# Design review of a nanobody against a Pasteurellaceae nucleotidyltransferase domain protein

The target was a polymerase beta nucleotidyltransferase domain-containing protein from Pasteurellaceae.

Target sequence, possibly a single domain: MDNFGLSIRATETIQNILKKYPEVEQAIIYGSRAKGNYREGSDIDLTLKGNHLTRSILSKIWLDLDDSNSPYLFDLSIYHELSNQDLVEHINRVGKLFYQRIT

Starting nanobody, numbered sequentially along the chain: EVQLVESGGGVVQPGRSLRLSCAASGFTISDWSMHWVRQAPGKGLEWIGNIFLRGLTNYNPSLKSLVTISRDDSTNTLYLQMNSLRAEDTAIYYCARSLHFFRRPDLSKFDSWGKGTLVTVSS

Here is the predicted structure of the unmutated complex.
Amino acid sequence: MDNFGLSIRATETIQNILKKYPEVEQAIIYGSRAKGNYREGSDIDLTLKGNHLTRSILSKIWLDLDDSNSPYLFDLSIYHELSNQDLVEHINRVGKLFYQRIT
Amino acid sequence: EVQLVESGGGVVQPGRSLRLSCAASGFTISDWSMHWVRQAPGKGLEWIGNIFLRGLTNYNPSLKSLVTISRDDSTNTLYLQMNSLRAEDTAIYYCARSLHFFRRPDLSKFDSWGKGTLVTVSS
Repeated sequence: MDNFGLSIRATETIQNILKKYPEVEQAIIYGSRAKGNYREGSDIDLTLKGNHLTRSILSKIWLDLDDSNSPYLFDLSIYHELSNQDLVEHINRVGKLFYQRIT
Repeated sequence: EVQLVESGGGVVQPGRSLRLSCAASGFTISDWSMHWVRQAPGKGLEWIGNIFLRGLTNYNPSLKSLVTISRDDSTNTLYLQMNSLRAEDTAIYYCARSLHFFRRPDLSKFDSWGKGTLVTVSS
């Protein structure tokens, strides 16, 4: 039901990229797209959860997203690295599950 | 511990070039998004640009023709090359690190800042 202002094709493209990386256990969308007050040019704010995520894996995911011909701009981070408490609180309060690995 | 130390500032004549350095310790700069920001006297912070991943760069469109950002992974050092300096380029220049990969600047997402180095463009 909630599509965060994304087409079905855009959602599938992003999720298929995330599937390639077993270290990604969940992806949480936050910010304006999670709150529903986004604009057409709003970033897709994603934070990744997974005990085995590394900066190297984040880099590979970023490049795949950037190379996917998406019309969207991504802001990508690893959840357990975040130190800004206001941001962490925002994610925990309004963040919504975008992707969950099925294993 | 994470440290960022800028150097290379000083007094320089208009029209000259200057290269600033930012020595990083406590982390590997190629794993992060690294940024240059400046603040002229009495002004707000002005983002200059970043470098991340395998050397991808983004620049403030108003400064794009005047600056080049590079890094040396073997010395863990970030650089800002500035050309054709003008009096309005007088500022404190900071390097900073971000936990986020993004193409659009968001200074609120920078987690570590250097103390800055003063550049004064004066005859």

Every structure and every effect on binding described here was a computational prediction, not an experimental measurement.

## 1. D31L and F102S

With D31L in CDR1 and F102S in CDR3, the nanobody ranked far better than the start. L31 kept the backbone hydrogen bond to target R55, and S102 still lay against target D75. Binder F101 gained a backbone hydrogen bond to target W62, while binder K109 lost its packing against D75. A small side chain at 102 may have let the loop settle, though neither swap was tested alone. This variant became the baseline.

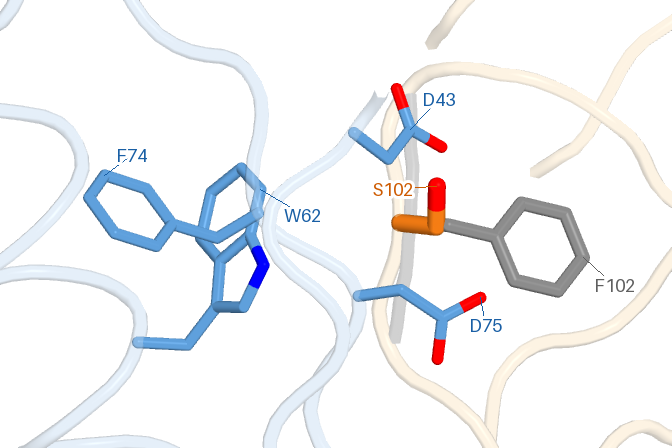
F102S beside target D43, W62, F74 and D75, with the old side chain gray, the new one orange and target residues blue. Throughout, dashed lines are the polar contacts of just the one model drawn; the text goes by what most predictions agree on, which may be fewer bonds.

## 2. F52M and S98W

The calculation disfavored F52M in CDR2 combined with S98W in CDR3. M52 still met target W62, and the bulky W98 only grazed target D75. Binder F101 lost its backbone hydrogen bond to W62, and binder K109 its salt bridge to target D45. These losses suggested a disturbed CDR3, and both swaps were dropped.

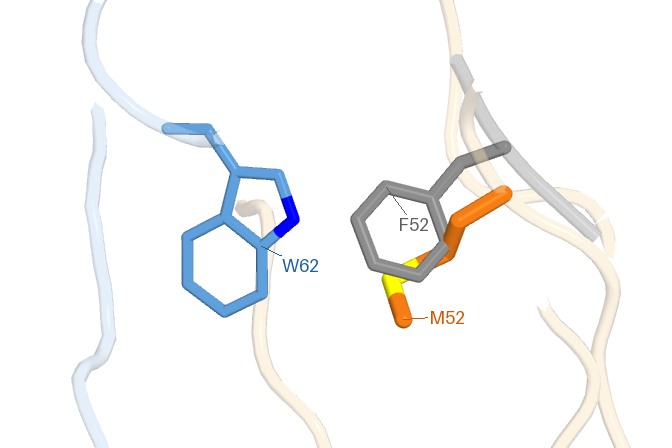
F52M next to target W62.

## 3. W32Y and F101N

Pairing W32Y in CDR1 with F101N in CDR3 left the ranking about the same, so the baseline stood. Y32 rested against target R55 as the tryptophan had. N101 gave up contact with target S59 and gained a hydrogen bond to R55, while keeping its backbone bonds to target W62 and L76.

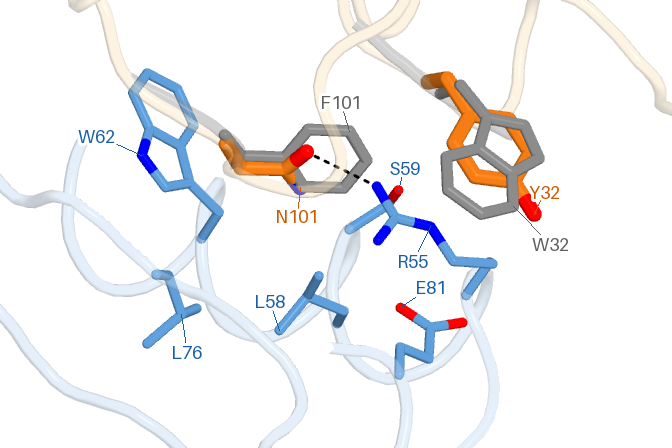
F101N and W32Y among target R55, L58, S59, W62 and L76.

## 4. L56I

L56I in CDR2 was predicted to be tolerated, without a gain, and was not kept. Both isomers touched target W62, so this hydrophobic contact seemed indifferent to where the side chain branched.

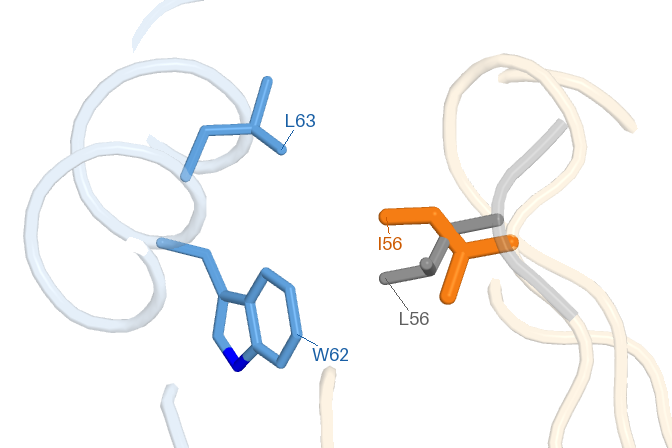
L56I near target W62 and L63.

## 5. S102Y and S108E

The CDR3 swaps S102Y and S108E together scored below the baseline. Y102 added a hydrogen bond to target D43, and E108 made a backbone hydrogen bond to target N84. However, binder R104 lost its bond to the backbone of target G41, and binder K109 its salt bridge to target D45. A ring at 102 may have displaced its neighbors, or the glutamate may have suited this acidic surface poorly.

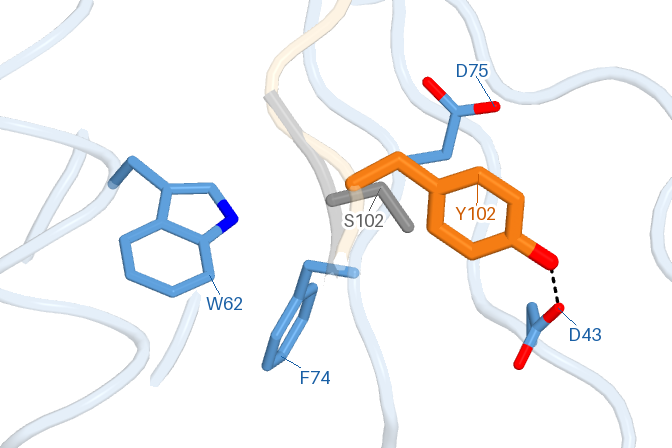
S102Y with target D43, W62, F74 and D75.

## 6. W32Y

On its own, W32Y ranked better and entered the baseline. Either ring lay against target R55, as aromatic rings often do with arginine, so the contacts did not explain the gain. The result implied that F101N had offset this benefit in variant 3.

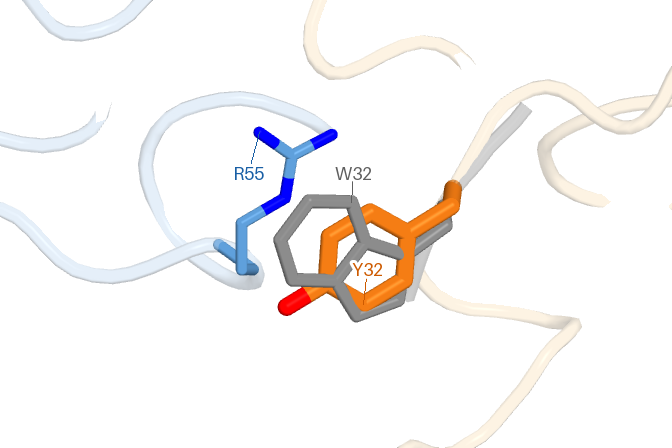
W32Y beside target R55.

## 7. L56I and F101L

A variant carrying L56I and F101L scored level with the baseline and was set aside. I56 stayed on target W62. L101 no longer reached target S59, but retained the packing against target L58 and W62 and the backbone bonds to W62 and L76. An aromatic ring appeared unnecessary at 101.

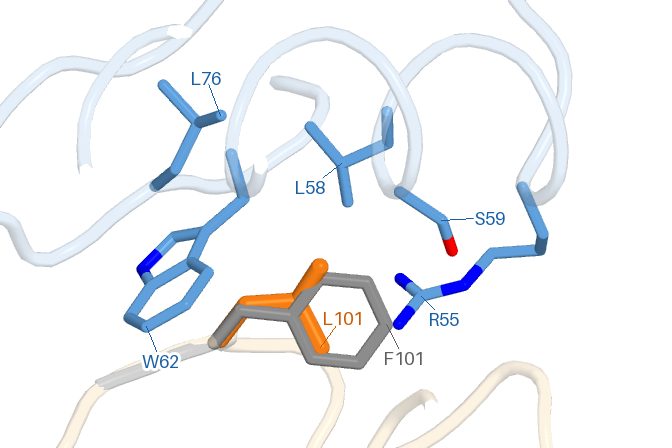
F101L among target R55, L58, S59, W62 and L76.

## 8. H100L

H100L in CDR3 was computed to be unfavorable. The histidine had hydrogen-bonded to target D75 while fitting against D75, S77 and L82. Leucine, whose side chain cannot make that bond, touched target S77 and L87, and binder K109 lost its salt bridges to target D45 and D75. A new bond from binder S102 to D75 apparently could not replace this polar network.

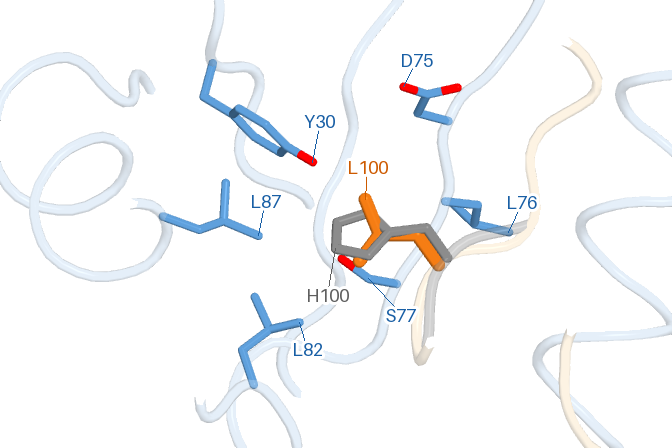
H100L surrounded by target Y30, D75, S77, L82 and L87.

## 9. R104H

R104H in CDR3 made little difference to the ranking and was not adopted. Arginine had formed a salt bridge with target D43 and a hydrogen bond to the backbone of target G41. Histidine instead hydrogen-bonded to D43 and leaned on target L73, which seemed an even trade.

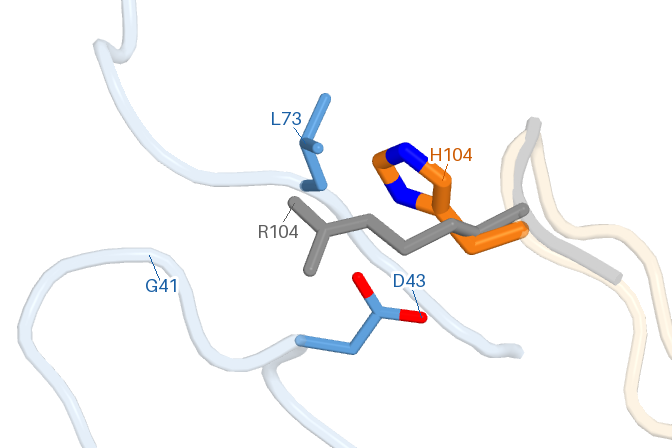
R104H near target G41, D43 and L73.

## 10. L99G

The calculation was indifferent to L99G in CDR3, and the baseline kept its leucine. Glycine lost the contacts with target E81 and L82 but preserved the backbone hydrogen bond to target R55. The side chain therefore probably contributed little.

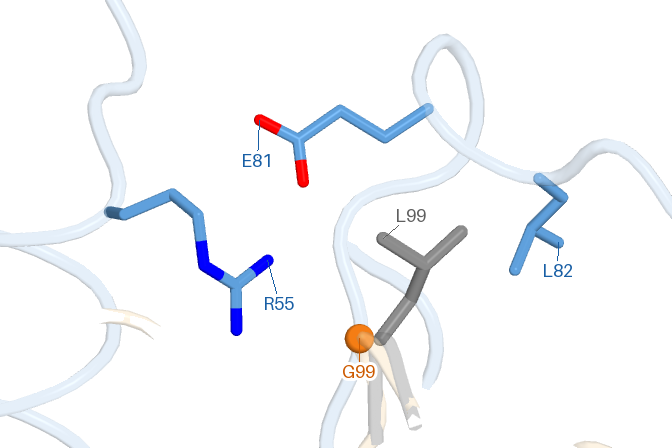
L99G with target R55, E81 and L82.

## 11. L31E and S108T

Together, L31E and S108T ranked alongside the baseline and went no further. E31 lost the leucine's packing against target R55, but the backbone bonds from 31 to R55 and from 108 to target N84 persisted. Tolerance of an acid at 31 hinted that F102S had mattered more than D31L in variant 1.

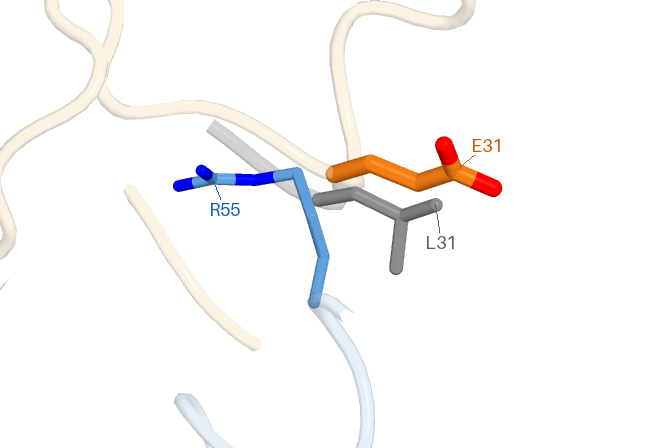
L31E beside target R55.

## 12. S102H and R104H

Combining S102H with R104H was predicted to be damaging. H102 remained against target D75, while H104 touched target L73 without the arginine's bonds to target G41 and D43. Binder F101 also lost its backbone bond to target W62. Since R104H alone had been neutral, the ring at 102 was the likelier cause, by itself or through the pairing.

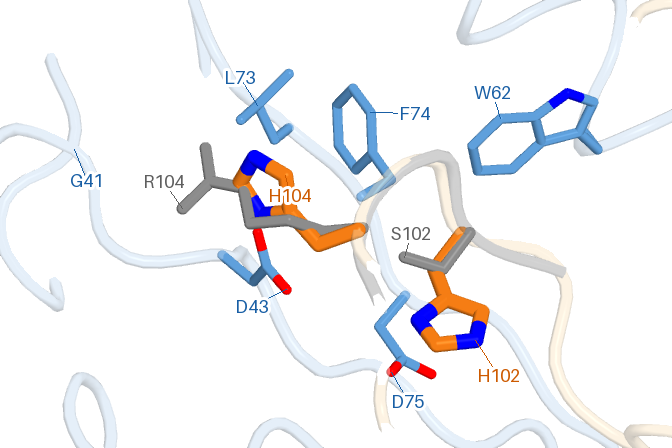
S102H and R104H among target G41, D43, W62, L73 and D75.

## 13. F101L and S102G

F101L with S102G scored about the same as the baseline, which stayed in place. G102 left target D75 and only brushed target W62 and F74, while L101 held its backbone bonds. Smallness at 102 seemed to matter more than the serine hydroxyl.

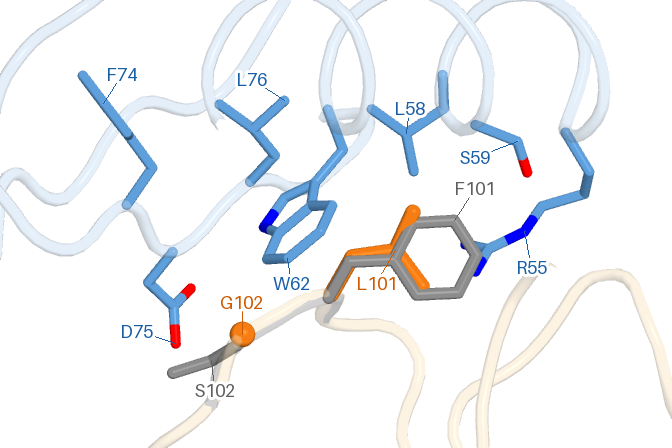
F101L and S102G with target L58, W62, F74, D75 and L76.

## 14. S33F and F101L

S33F in CDR1, together with F101L, was favored by the calculation, and both swaps joined the baseline. S33 had made no lasting contact, whereas F33 reached target W62. In CDR2, F52 extended onto target S59 and L63, L53 withdrew from S59 and W62, and R54 formed a salt bridge with target D67. L101 again gave up S59. Because earlier variants with F101L had been neutral, the added aromatic contact was the probable source of the gain.

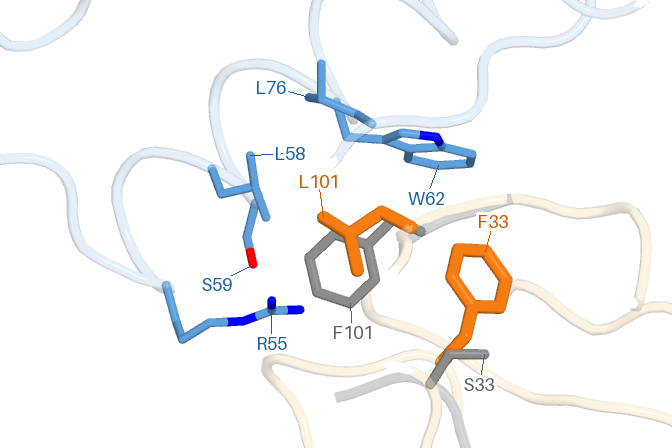
S33F and F101L among target R55, L58, S59, W62 and L76.

## 15. R104K

R104K was computed to be neutral and was not carried forward. Lysine preserved the salt bridge with target D43 and added contact with target L73, suggesting that either positive side chain could serve.

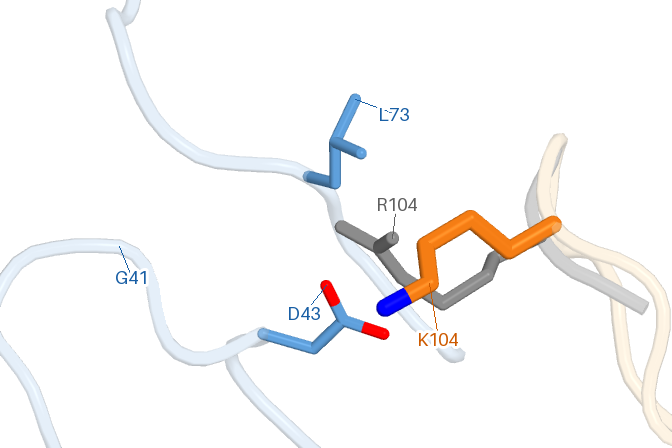
R104K near target G41, D43 and L73.

## 16. F52I and L101N

The variant with F52I and L101N ranked worse. F52 had spanned target S59, W62 and L63, but I52 reached only W62, and binder L56 lost its contact there. N101 again hydrogen-bonded to target R55. Reduced coverage of the helix and a polar amide beside target L58 were both plausible costs, and the pairing did not separate them.

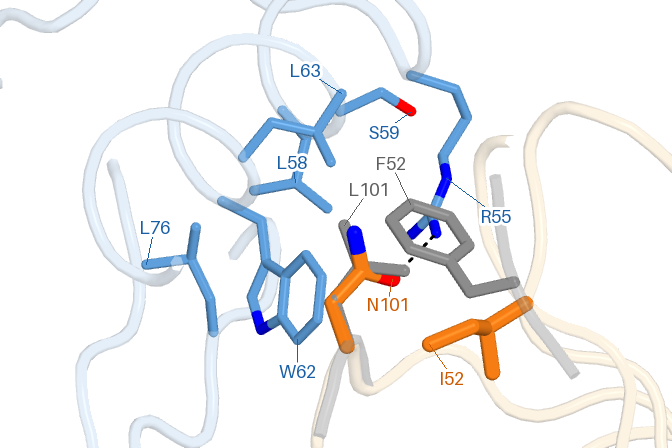
F52I and L101N with target R55, L58, S59, W62 and L63.

## 17. L101I and R104Y

L101I plus R104Y scored below the baseline. I101 kept the leucine's contacts and added target S59, whereas Y104 traded the salt bridge with target D43 for contact with target L73. Losing any polar link to D43 was a likely cost, although the branching of isoleucine could also have contributed.

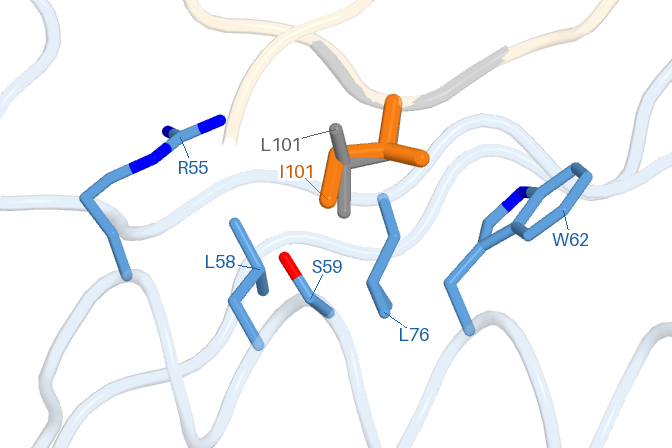
L101I among target R55, L58, S59, W62 and L76.

## 18. F33S

The reversal F33S was disfavored by the calculation. Position 33 lost target W62, binder F52 retreated from target S59 and L63, and binder R54 lost its salt bridge to target D67. Binder L53 returned to S59 and W62, apparently without compensating. This single swap isolated F33 as the helpful change in variant 14.

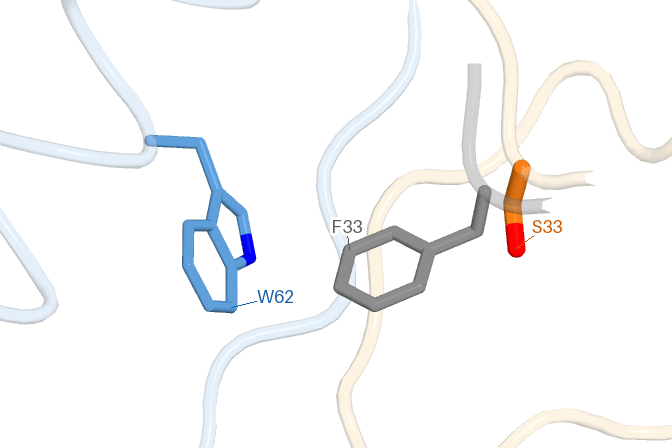
F33S beside target W62.

## 19. L101R and R104T

With L101R and R104T, the nanobody ranked far worse. It could not be placed reliably on the target, so its contacts were unknown. Judging from the baseline, arginine would have pushed a charge against target L58 and W62, while threonine would have removed the salt bridge to target D43.

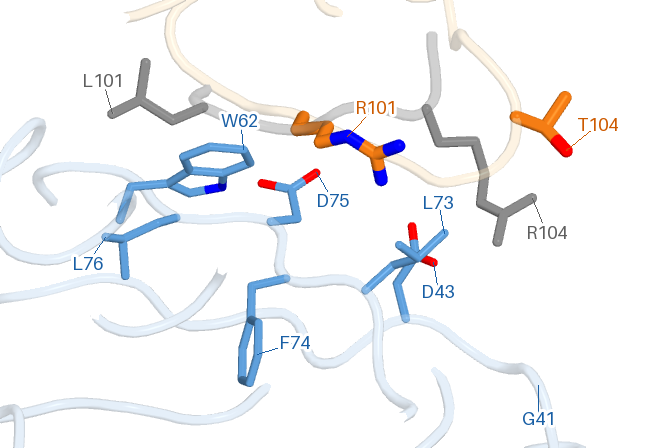
L101R and R104T laid onto the baseline pose, near target D43, W62, L73, D75 and L76.

## The final design and what the target favors

Variant 14 was the best overall and ranked far better than the start, with a confidently predicted interface. It carried D31L, W32Y, S33F, F101L and F102S.

Final sequence: EVQLVESGGGVVQPGRSLRLSCAASGFTISLYFMHWVRQAPGKGLEWIGNIFLRGLTNYNPSLKSLVTISRDDSTNTLYLQMNSLRAEDTAIYYCARSLHLSRRPDLSKFDSWGKGTLVTVSS

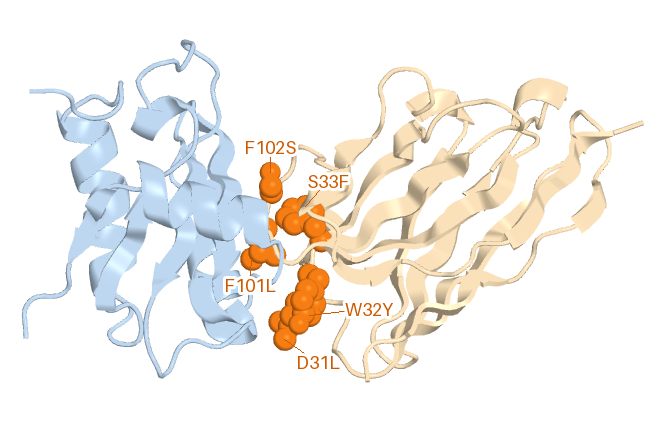
The final complex, with the target pale blue, the binder pale orange and side chains that differ from the start as orange spheres.

The predictions favored a hydrophobic cluster around W62 on the target helix, built from binder F33, F52, L56 and L101, with binder R103 alongside bridging to target D66. Phenylalanine outranked serine at 33, and tyrosine outranked tryptophan at 32, against target R55. Position 101 accepted leucine or phenylalanine, with its backbone bonded to target W62 and L76.

On the acidic patch of the target, the calculation preferred binder H100 and K109 engaging D75, a small residue such as serine or glycine at 102, and a side chain at 104 that could bond to target D43, whether arginine, lysine or histidine. Binder positions 31 and 99 bonded through their backbones and tolerated very different side chains.

The predictions argued against leucine at 100 and, on the evidence of paired swaps, against rings at 102, polar or charged residues at 101, loss of the ring at 52 and loss of the link to target D43. An added contact was no guarantee of a predicted gain, since the salt bridge from binder R54 to target D67 appeared in favored and disfavored variants alike.